Researcher: The target is a ligand-binding SRPBCC domain-containing protein from Micrococcales, with this sequence: MTQLIVLDTVFDAPIAEVCALSLSVNLHLDSMTHHREKVIAGRTTGHFVEGDVVTWSARHFGLPLRLTIRIFDVDAPHRFADEQVRGPFAAYHHEHLFTEIDGRTHMQDRLTIAAPFGPLGRLAEKLFLRRYIQTLLEERNAALISSLRPEQR

The starting design is a 64-residue minibinder: LKRVLLFVALVAKILKTKDPKEKAAAPLAFMRAFFFLIIDRQRANGLLDEEEEREIERERERER

Predicted starting complex, target first:
Amino acid sequence: MTQLIVLDTVFDAPIAEVCALSLSVNLHLDSMTHHREKVIAGRTTGHFVEGDVVTWSARHFGLPLRLTIRIFDVDAPHRFADEQVRGPFAAYHHEHLFTEIDGRTHMQDRLTIAAPFGPLGRLAEKLFLRRYIQTLLEERNAALISSLRPEQR
Amino acid sequence: LKRVLLFVALVAKILKTKDPKEKAAAPLAFMRAFFFLIIDRQRANGLLDEEEEREIERERERER
């Protein structure tokens, strides 16, 4: 019924900086440059806070898709979550978890998704959608790594 | 609607193809068809603006 995608990423940066950047509107937009993402409604700059609702529009295979999410359960720098209020999924819930181990920040993404349209959606999940969504998340995480380079020398 | 039937027909064609080049191209065609189904649903809910509507029309013209 639902698919769980789990990614683990390690940053050579303080936990507070990793968490704050993960909540950055501009980072999200920068990570989705290939998809021409823009904010249709909600915060356009700065950082998301508890209860924020944002509507994104991004291009996938030339087609504009909208996703409205709510940010909730914010406990910076340790975690926050977002979930679909309205959008292309039958279910969408994303947890962002942060811990500090040996001076490094470990981030885990737990993304739960379900495609719409019942059996047709389950087929799409098996054939391509899970992998495609995981690729999008990997692109976002690569942008985080790039932005958090250690330049302290 | 008719787009669901077109989607089912595309899936059947993909499952029957044995040409390696067609198999390599099939994921993109399948993904685009599925995303058109999603877009029709978003349009029914009144969620798209004029720029987005023009982009959809342009993509449909490319596909015939």
């Amino acid at each position: 019924m639902t698919q769980l995608i789990v990614l683990d990423t390690v940053f050579d940066a303080p936990i507070a900086e990793v968490c704050a950047l993960s909540l950055s509107v501009n980072l999200h937009l920068d990570s989705m440059t290939h998809h021409r993402e823009k904010v249709i409604a909600g915060r356009t700059t700065g950082h998301f806070v508890e209860g924020d609702v944002v509507t994104w529009s991004a291009r996938h295979f030339g087609l504009p898709l909208r996703l409205t999410i709510r940010i909730f359960d914010v406990d910076a720098p340790h975690r926050f979550a977002d979930e679909q209020v309205r959008g292309p999924f039958a279910a969408y819930h994303h947890e962002h978890l942060f811990t500090e181990i040996d001076g490094r920040t470990h981030m885990q993404d737990r993304l739960t998704i379900a495609a719409p349209f019942g059996p047709l959606g389950r087929l799409a999940e098996k054939l391509f959608l899970r992998r495609y969504i995981q690729t999008l998340l990997e692109e976002r995480n690569a942008a985080l790594i790039s932005s958090l380079r250690p330049e302290q020398r | 609607l008719k787009r669901v039937l077109l989607f089912v027909a595309l899936v059947a064609k993909i499952l029957k193809t044995k040409d390696p080049k067609e198999k390599a191209a099939a994921p993109l065609a399948f993904m685009r068809a599925f995303f058109f189904l999603i877009i029709d649903r978003q349009r029914a809910n009144g969620l798209l603006d004029e720029e987005e509507e023009r982009e959809i029309e342009r993509e449909r013209e490319r596909e015939r």

What is the site like?

Modeller: The target offers hydrophobic side chains around Phe61, Leu63 and Leu65, and from Ala115 to Leu129. Its polar residues include Ser57, Arg36, Arg59, Arg66 and Arg86. All structures and effects on binding here are predicted by a model, not measured in a laboratory.

Researcher: What does p.Val8Phe do in the binder's first helix?

Modeller: The prediction is essentially unchanged, so the starting design stays. Neither version can be placed reliably on the target, leaving no contacts to compare.

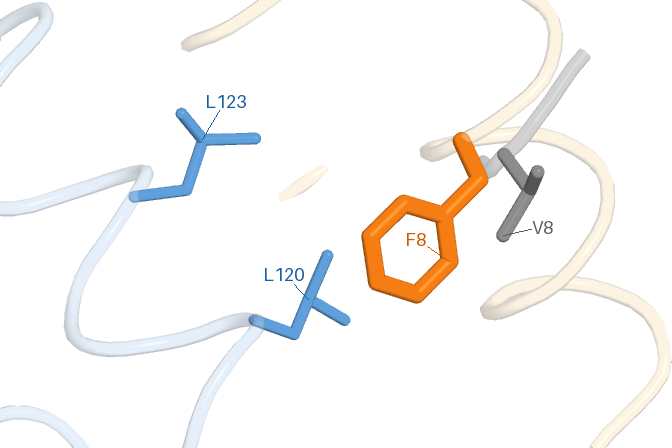
The substitution p.Val8Phe with target Leu120 and Leu123, showing the old side chain in gray, the new in orange and target residues in blue. Each close-up shows one of several predicted models, with close polar atoms joined by dashes; the text follows the consensus of the predictions, so the two can differ.

Researcher: And p.Phe30Trp with p.Phe34Ala, in helix 2?

Modeller: That variant comes out behind in the prediction and is dropped. One aromatic side chain grows and another disappears, but the binding arrangement remains uncertain, and neither can be blamed individually.

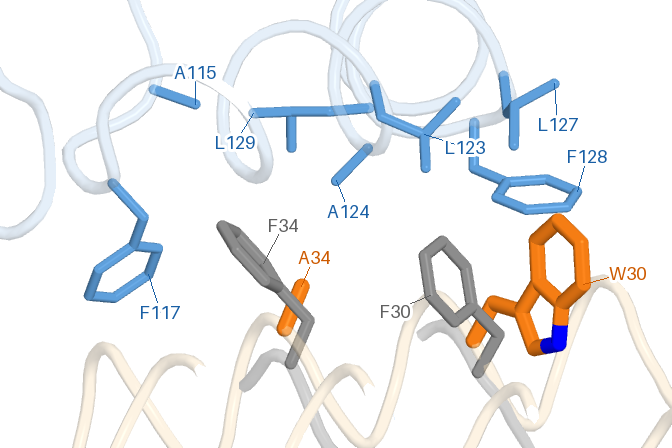
The substitutions p.Phe30Trp and p.Phe34Ala with target Phe117, Leu123, Ala124 and Phe128.

Researcher: What about p.Phe7Leu in helix 1 with p.Phe35Val in helix 2?

Modeller: It comes out about level in the prediction and is not kept. Trading both rings for smaller aliphatic groups still gives no dependable placement.

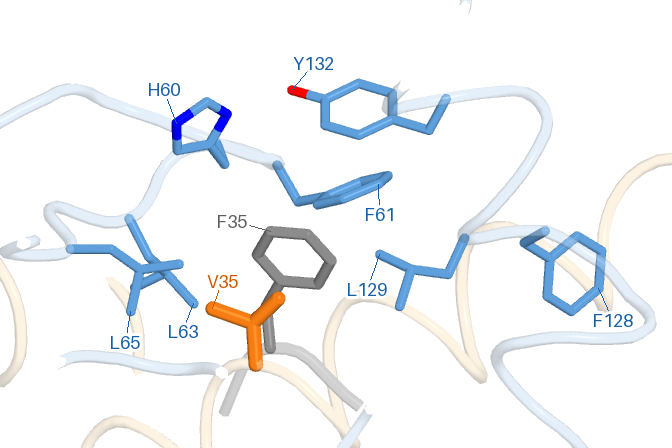
The substitution p.Phe35Val with target His60, Phe61, Leu65 and Phe128.

Researcher: How does p.Leu47Glu fare, in the loop after helix 2?

Modeller: It is predicted to stabilize the complex, and this variant becomes the running best. The binder now has a defined position. Its Glu47 lies against target Arg86 and forms a salt bridge with it, while its backbone hydrogen-bonds to target Arg66. Leucine cannot pair with a charge, so the carboxylate plausibly supplies an anchor.

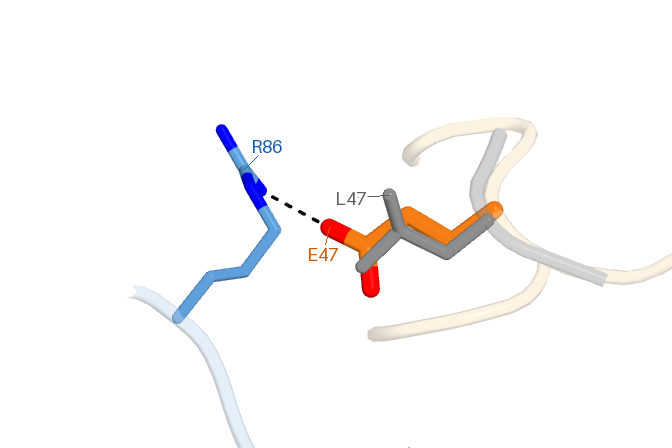
The substitution p.Leu47Glu with target Arg86.

Researcher: On that background, what does p.Met31Lys do in helix 2?

Modeller: It makes little predicted difference, so methionine stays. Both side chains rest against target Phe61 and Phe128, presumably because lysine's hydrocarbon stem can stand in for methionine. Binder Arg32 loses its packing against Phe61.

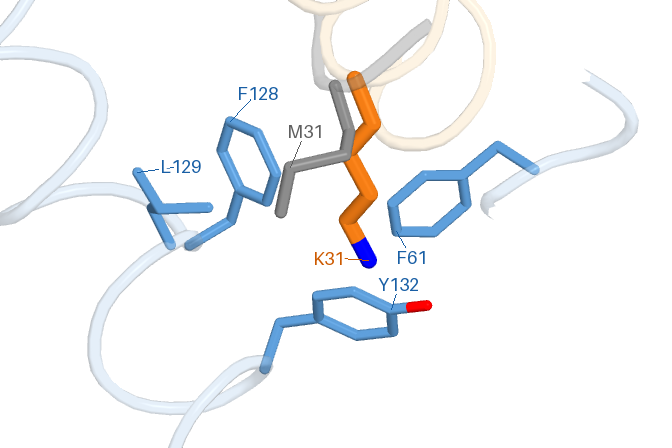
The substitution p.Met31Lys with target Phe61, Phe128 and Tyr132.

Researcher: And p.Ile39Ala, further along that helix?

Modeller: This comes out ahead in the prediction and is carried forward. Isoleucine sits against target Leu63, Pro64 and Leu65, which alanine only grazes. Elsewhere, binder Met31 gains contact with target Tyr132, binder Arg41 with Phe117, and binder Glu55 with Arg59. Removing bulk may let the surrounding surfaces settle together.

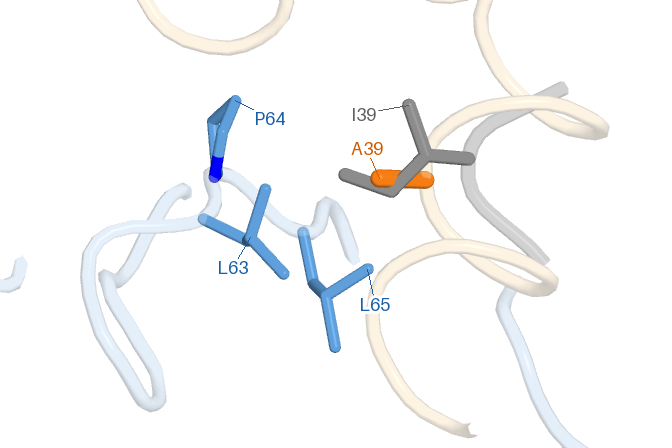
The substitution p.Ile39Ala with target Leu63, Pro64 and Leu65.

Researcher: What happens with p.Phe34Trp and p.Ala39Leu together?

Modeller: The variant falls far behind the running best in the prediction. Binder Phe34 had nestled among target Ala115, Pro116, Phe117, Gly121, Ala124 and Phe128, and now the binder has no reliable placement at all. Both substitutions add bulk, so crowding at either position could be responsible.

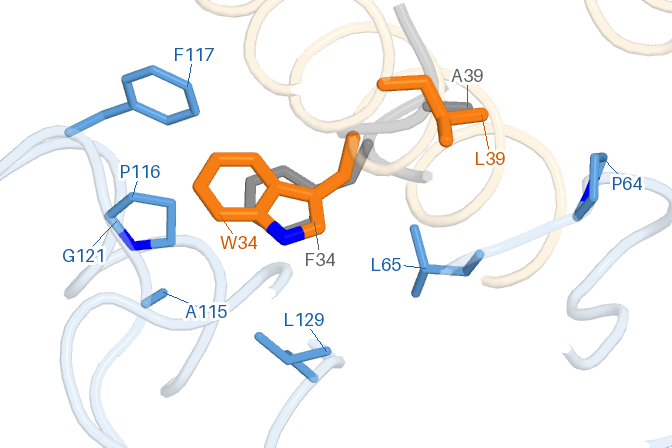
The substitutions p.Phe34Trp and p.Ala39Leu with target Pro64, Leu65, Pro116 and Phe117.

Researcher: How about p.Val11Ile in helix 1 with p.Phe35Met?

Modeller: Predicted stability hardly moves, and the pair is set aside. Either residue at binder position 11 meets target Leu123. Met35 keeps the ring's contacts with target Phe61 and Tyr132 but gives up His60 and Leu65. Binder Met31 and Ile38 also lose target Tyr132 and Phe117, respectively, with no evident net cost.

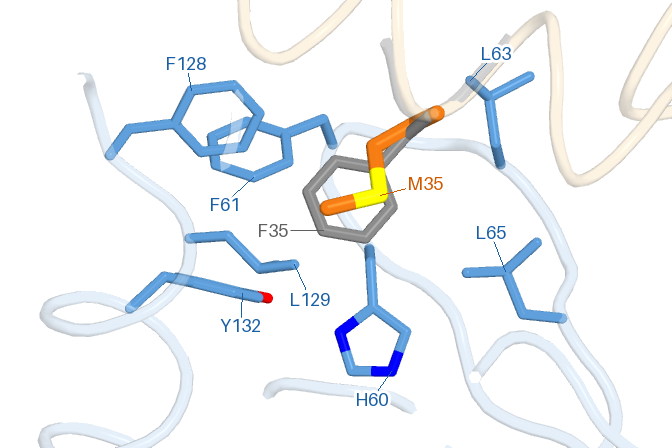
The substitution p.Phe35Met with target His60, Phe61, Leu65 and Tyr132.

Researcher: What does p.Arg32Val do in helix 2?

Modeller: It is predicted to destabilize the complex, so arginine stays. Valine still touches target Phe61 but cannot make arginine's hydrogen bond to that residue's backbone. Binder Phe34 gains target Leu120, apparently without compensating. This position may prefer a long, positively charged side chain to a short, branched one.

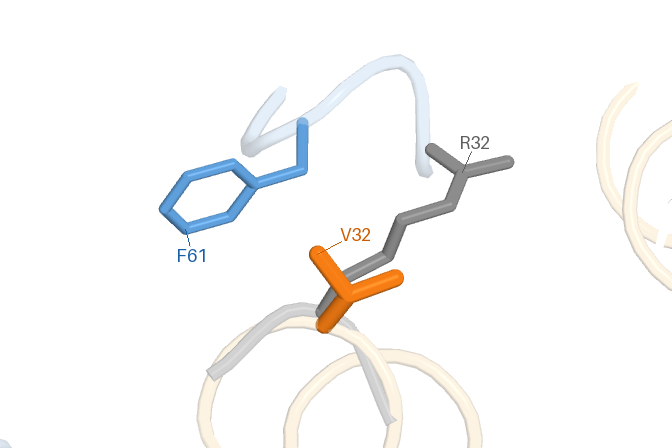
The substitution p.Arg32Val with target Phe61.

Researcher: And p.Leu28Arg with p.Phe36Ile, in the same helix?

Modeller: The prediction is roughly a tie, leaving the running best in place. Binder position 28 still meets target Phe61, and position 36 still meets Leu63, suggesting some tolerance at both. Added packing of binder Phe30 against Ala124, and of binder Phe35 and Ala39 against Leu63, brings no clear advantage.

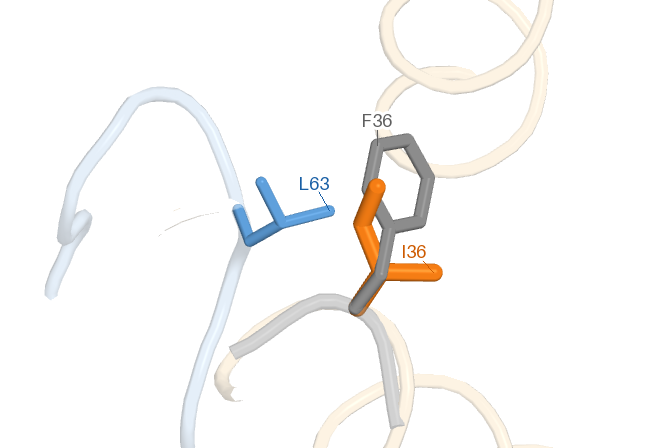
The substitution p.Phe36Ile with target Leu63.

Researcher: What about p.Met31Lys combined with p.Arg32Lys?

Modeller: Together they come out ahead in the prediction, and both enter the running best. Lys31 keeps target Phe61 and Phe128 but loses Tyr132. Lys32 loses the backbone hydrogen bond and only brushes target Phe61 and Leu63, so that bond seems dispensable. Binder Phe35 gains target Phe128, while binder Glu55 loses Arg59. These contacts do not readily explain the gain. Lys31 alone was neutral on an earlier background, but Lys32 is never isolated.

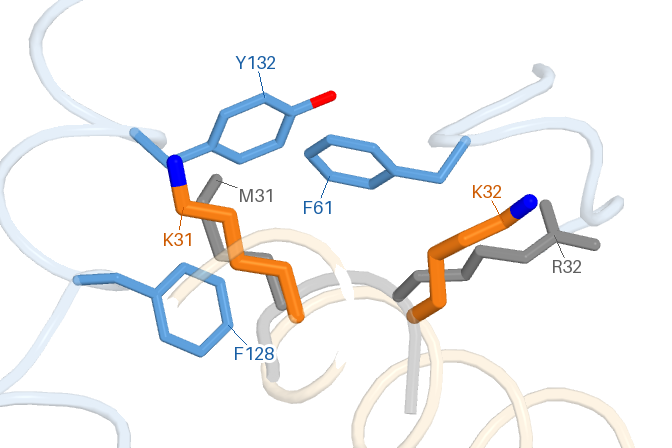
The substitutions p.Met31Lys and p.Arg32Lys with target Phe61, Phe128 and Tyr132.

Researcher: How does p.Phe36Met fare alongside p.Glu52Ala, which lies in helix 3?

Modeller: The pair is predicted to destabilize the complex and is discarded. Met36 preserves contact with target Leu63. Ala52 still touches target Pro64 but loses glutamate's hydrogen bond to Ser57 and salt bridge with Arg66. Binder Gln42 also stops packing against Arg66, though binder Arg41 gains Pro116. The missing polar bonds are a likely cause, but the two effects cannot be separated.

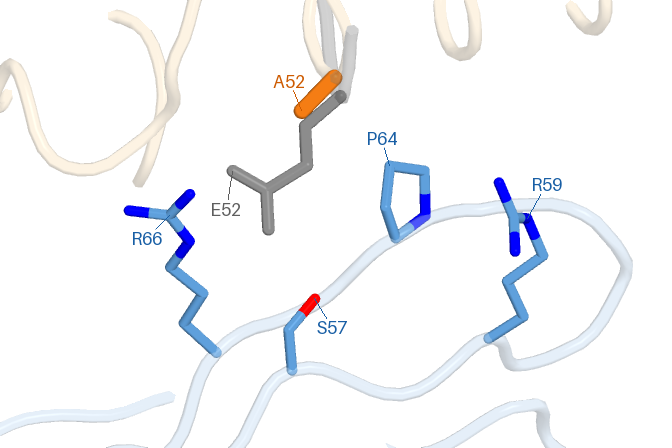
The substitution p.Glu52Ala with target Ser57, Pro64 and Arg66.

Researcher: And p.Phe35Gly with p.Gln42Met, both in helix 2?

Modeller: The prediction puts this variant behind the running best. Gly35 gives up packing against the target's aromatic residues and merely skims Leu63 and Leu65. Met42 lies against target Leu65, Arg66, Gly87 and Pro88, but lacks glutamine's hydrogen bond to the Arg66 backbone. Binder Leu28 and Ile38 lose contacts too. Lost packing, the missing bond or glycine's flexibility could each contribute.

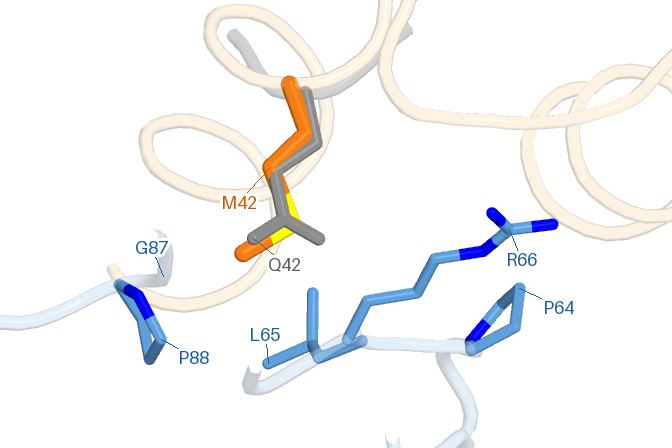
The substitution p.Gln42Met with target Leu65, Arg66, Gly87 and Pro88.

Researcher: What does p.Gln42Tyr do alone?

Modeller: It is predicted to destabilize the complex severely, so glutamine stays. Tyrosine still hydrogen-bonds to the backbone of target Arg66 and adds contact with Leu65 and Gly87, while binder Glu55 shifts from target Pro64 to Arg59. The contacts do not explain so large a drop, though the rigid ring may fit poorly.

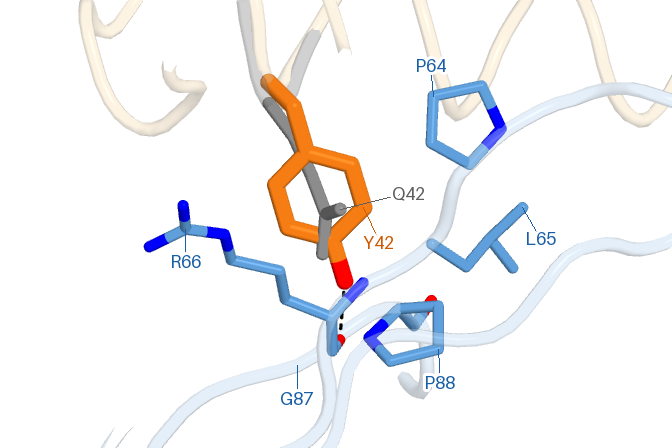
The substitution p.Gln42Tyr with target Leu65, Arg66 and Gly87.

Researcher: How about p.Val4Arg with p.Phe7Met, in helix 1?

Modeller: There is no appreciable predicted change, and neither is kept. Binder position 4 trades a glancing contact with target Leu120 for one with Phe117. Met7 covers Leu120 as phenylalanine did, suggesting that either hydrophobic group serves.

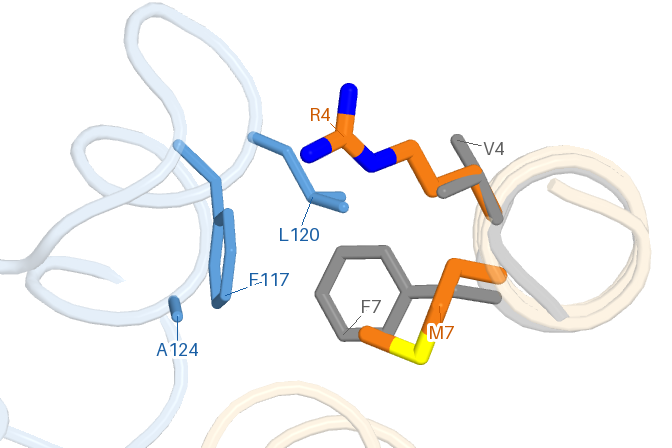
The substitutions p.Val4Arg and p.Phe7Met with target Phe117, Leu120 and Ala124.

Researcher: And p.Pro27Leu with p.Phe35Met, in helix 2?

Modeller: This variant comes out ahead in the prediction and becomes the running best. Leu27 lightly touches target Leu127, whereas proline had no consistent contact. Met35 keeps target Phe61 and Phe128 but loses His60, Leu65 and Tyr132. Binder Phe30 gains target Leu120 and Leu123, and binder Phe34 gains Leu120, while binder Arg41 loses its hydrogen bond to the Pro88 backbone. Replacing proline may let the helix seat differently, but neither substitution is tested alone.

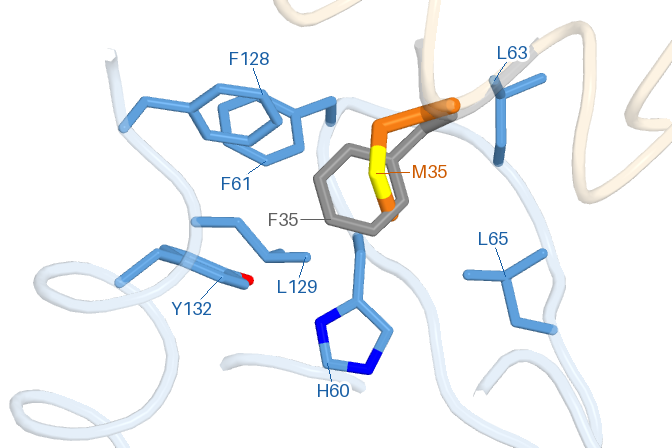
The substitution p.Phe35Met with target His60, Phe61, Leu65 and Phe128.

Researcher: Which design is best overall?

Modeller: The one carrying p.Pro27Leu, p.Met31Lys, p.Arg32Lys, p.Phe35Met, p.Ile39Ala and p.Leu47Glu. It comes out far ahead of the start in the prediction, with a confidently modelled interface. Its sequence is: LKRVLLFVALVAKILKTKDPKEKAAALLAFKKAFMFLIADRQRANGELDEEEEREIERERERER

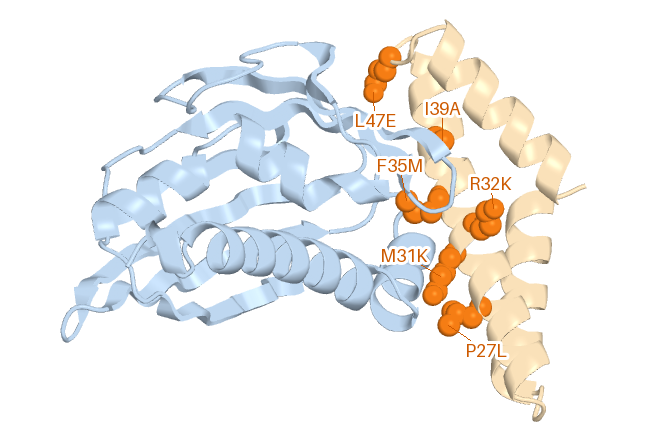
The whole final complex, with the target pale blue, the binder pale orange and side chains that differ from the start as orange spheres.

Researcher: What does this target want from a binder?

Modeller: The predictions favor a hydrophobic face on helix 2. Binder Phe30 and Phe34 cover the target surface from Ala115 to Phe128, supported by binder Leu37 and Ile38. Around target Phe61, they favor lysines at binder positions 31 and 32 together, and methionine or phenylalanine at 35. Position 39 does best small, and 42 as glutamine.

They also favor acidic residues facing the target's arginines: binder Glu47 pairs with Arg86, binder Asp49 and Glu52 with Arg66, and binder Glu55 with Arg36 and Arg59.

The predictions argue against valine at 32 and especially tyrosine at 42. Evidence from paired substitutions, which is less certain, also discourages enlarging 34 and 39 together or stripping down the side chains at 34, 35 or 52.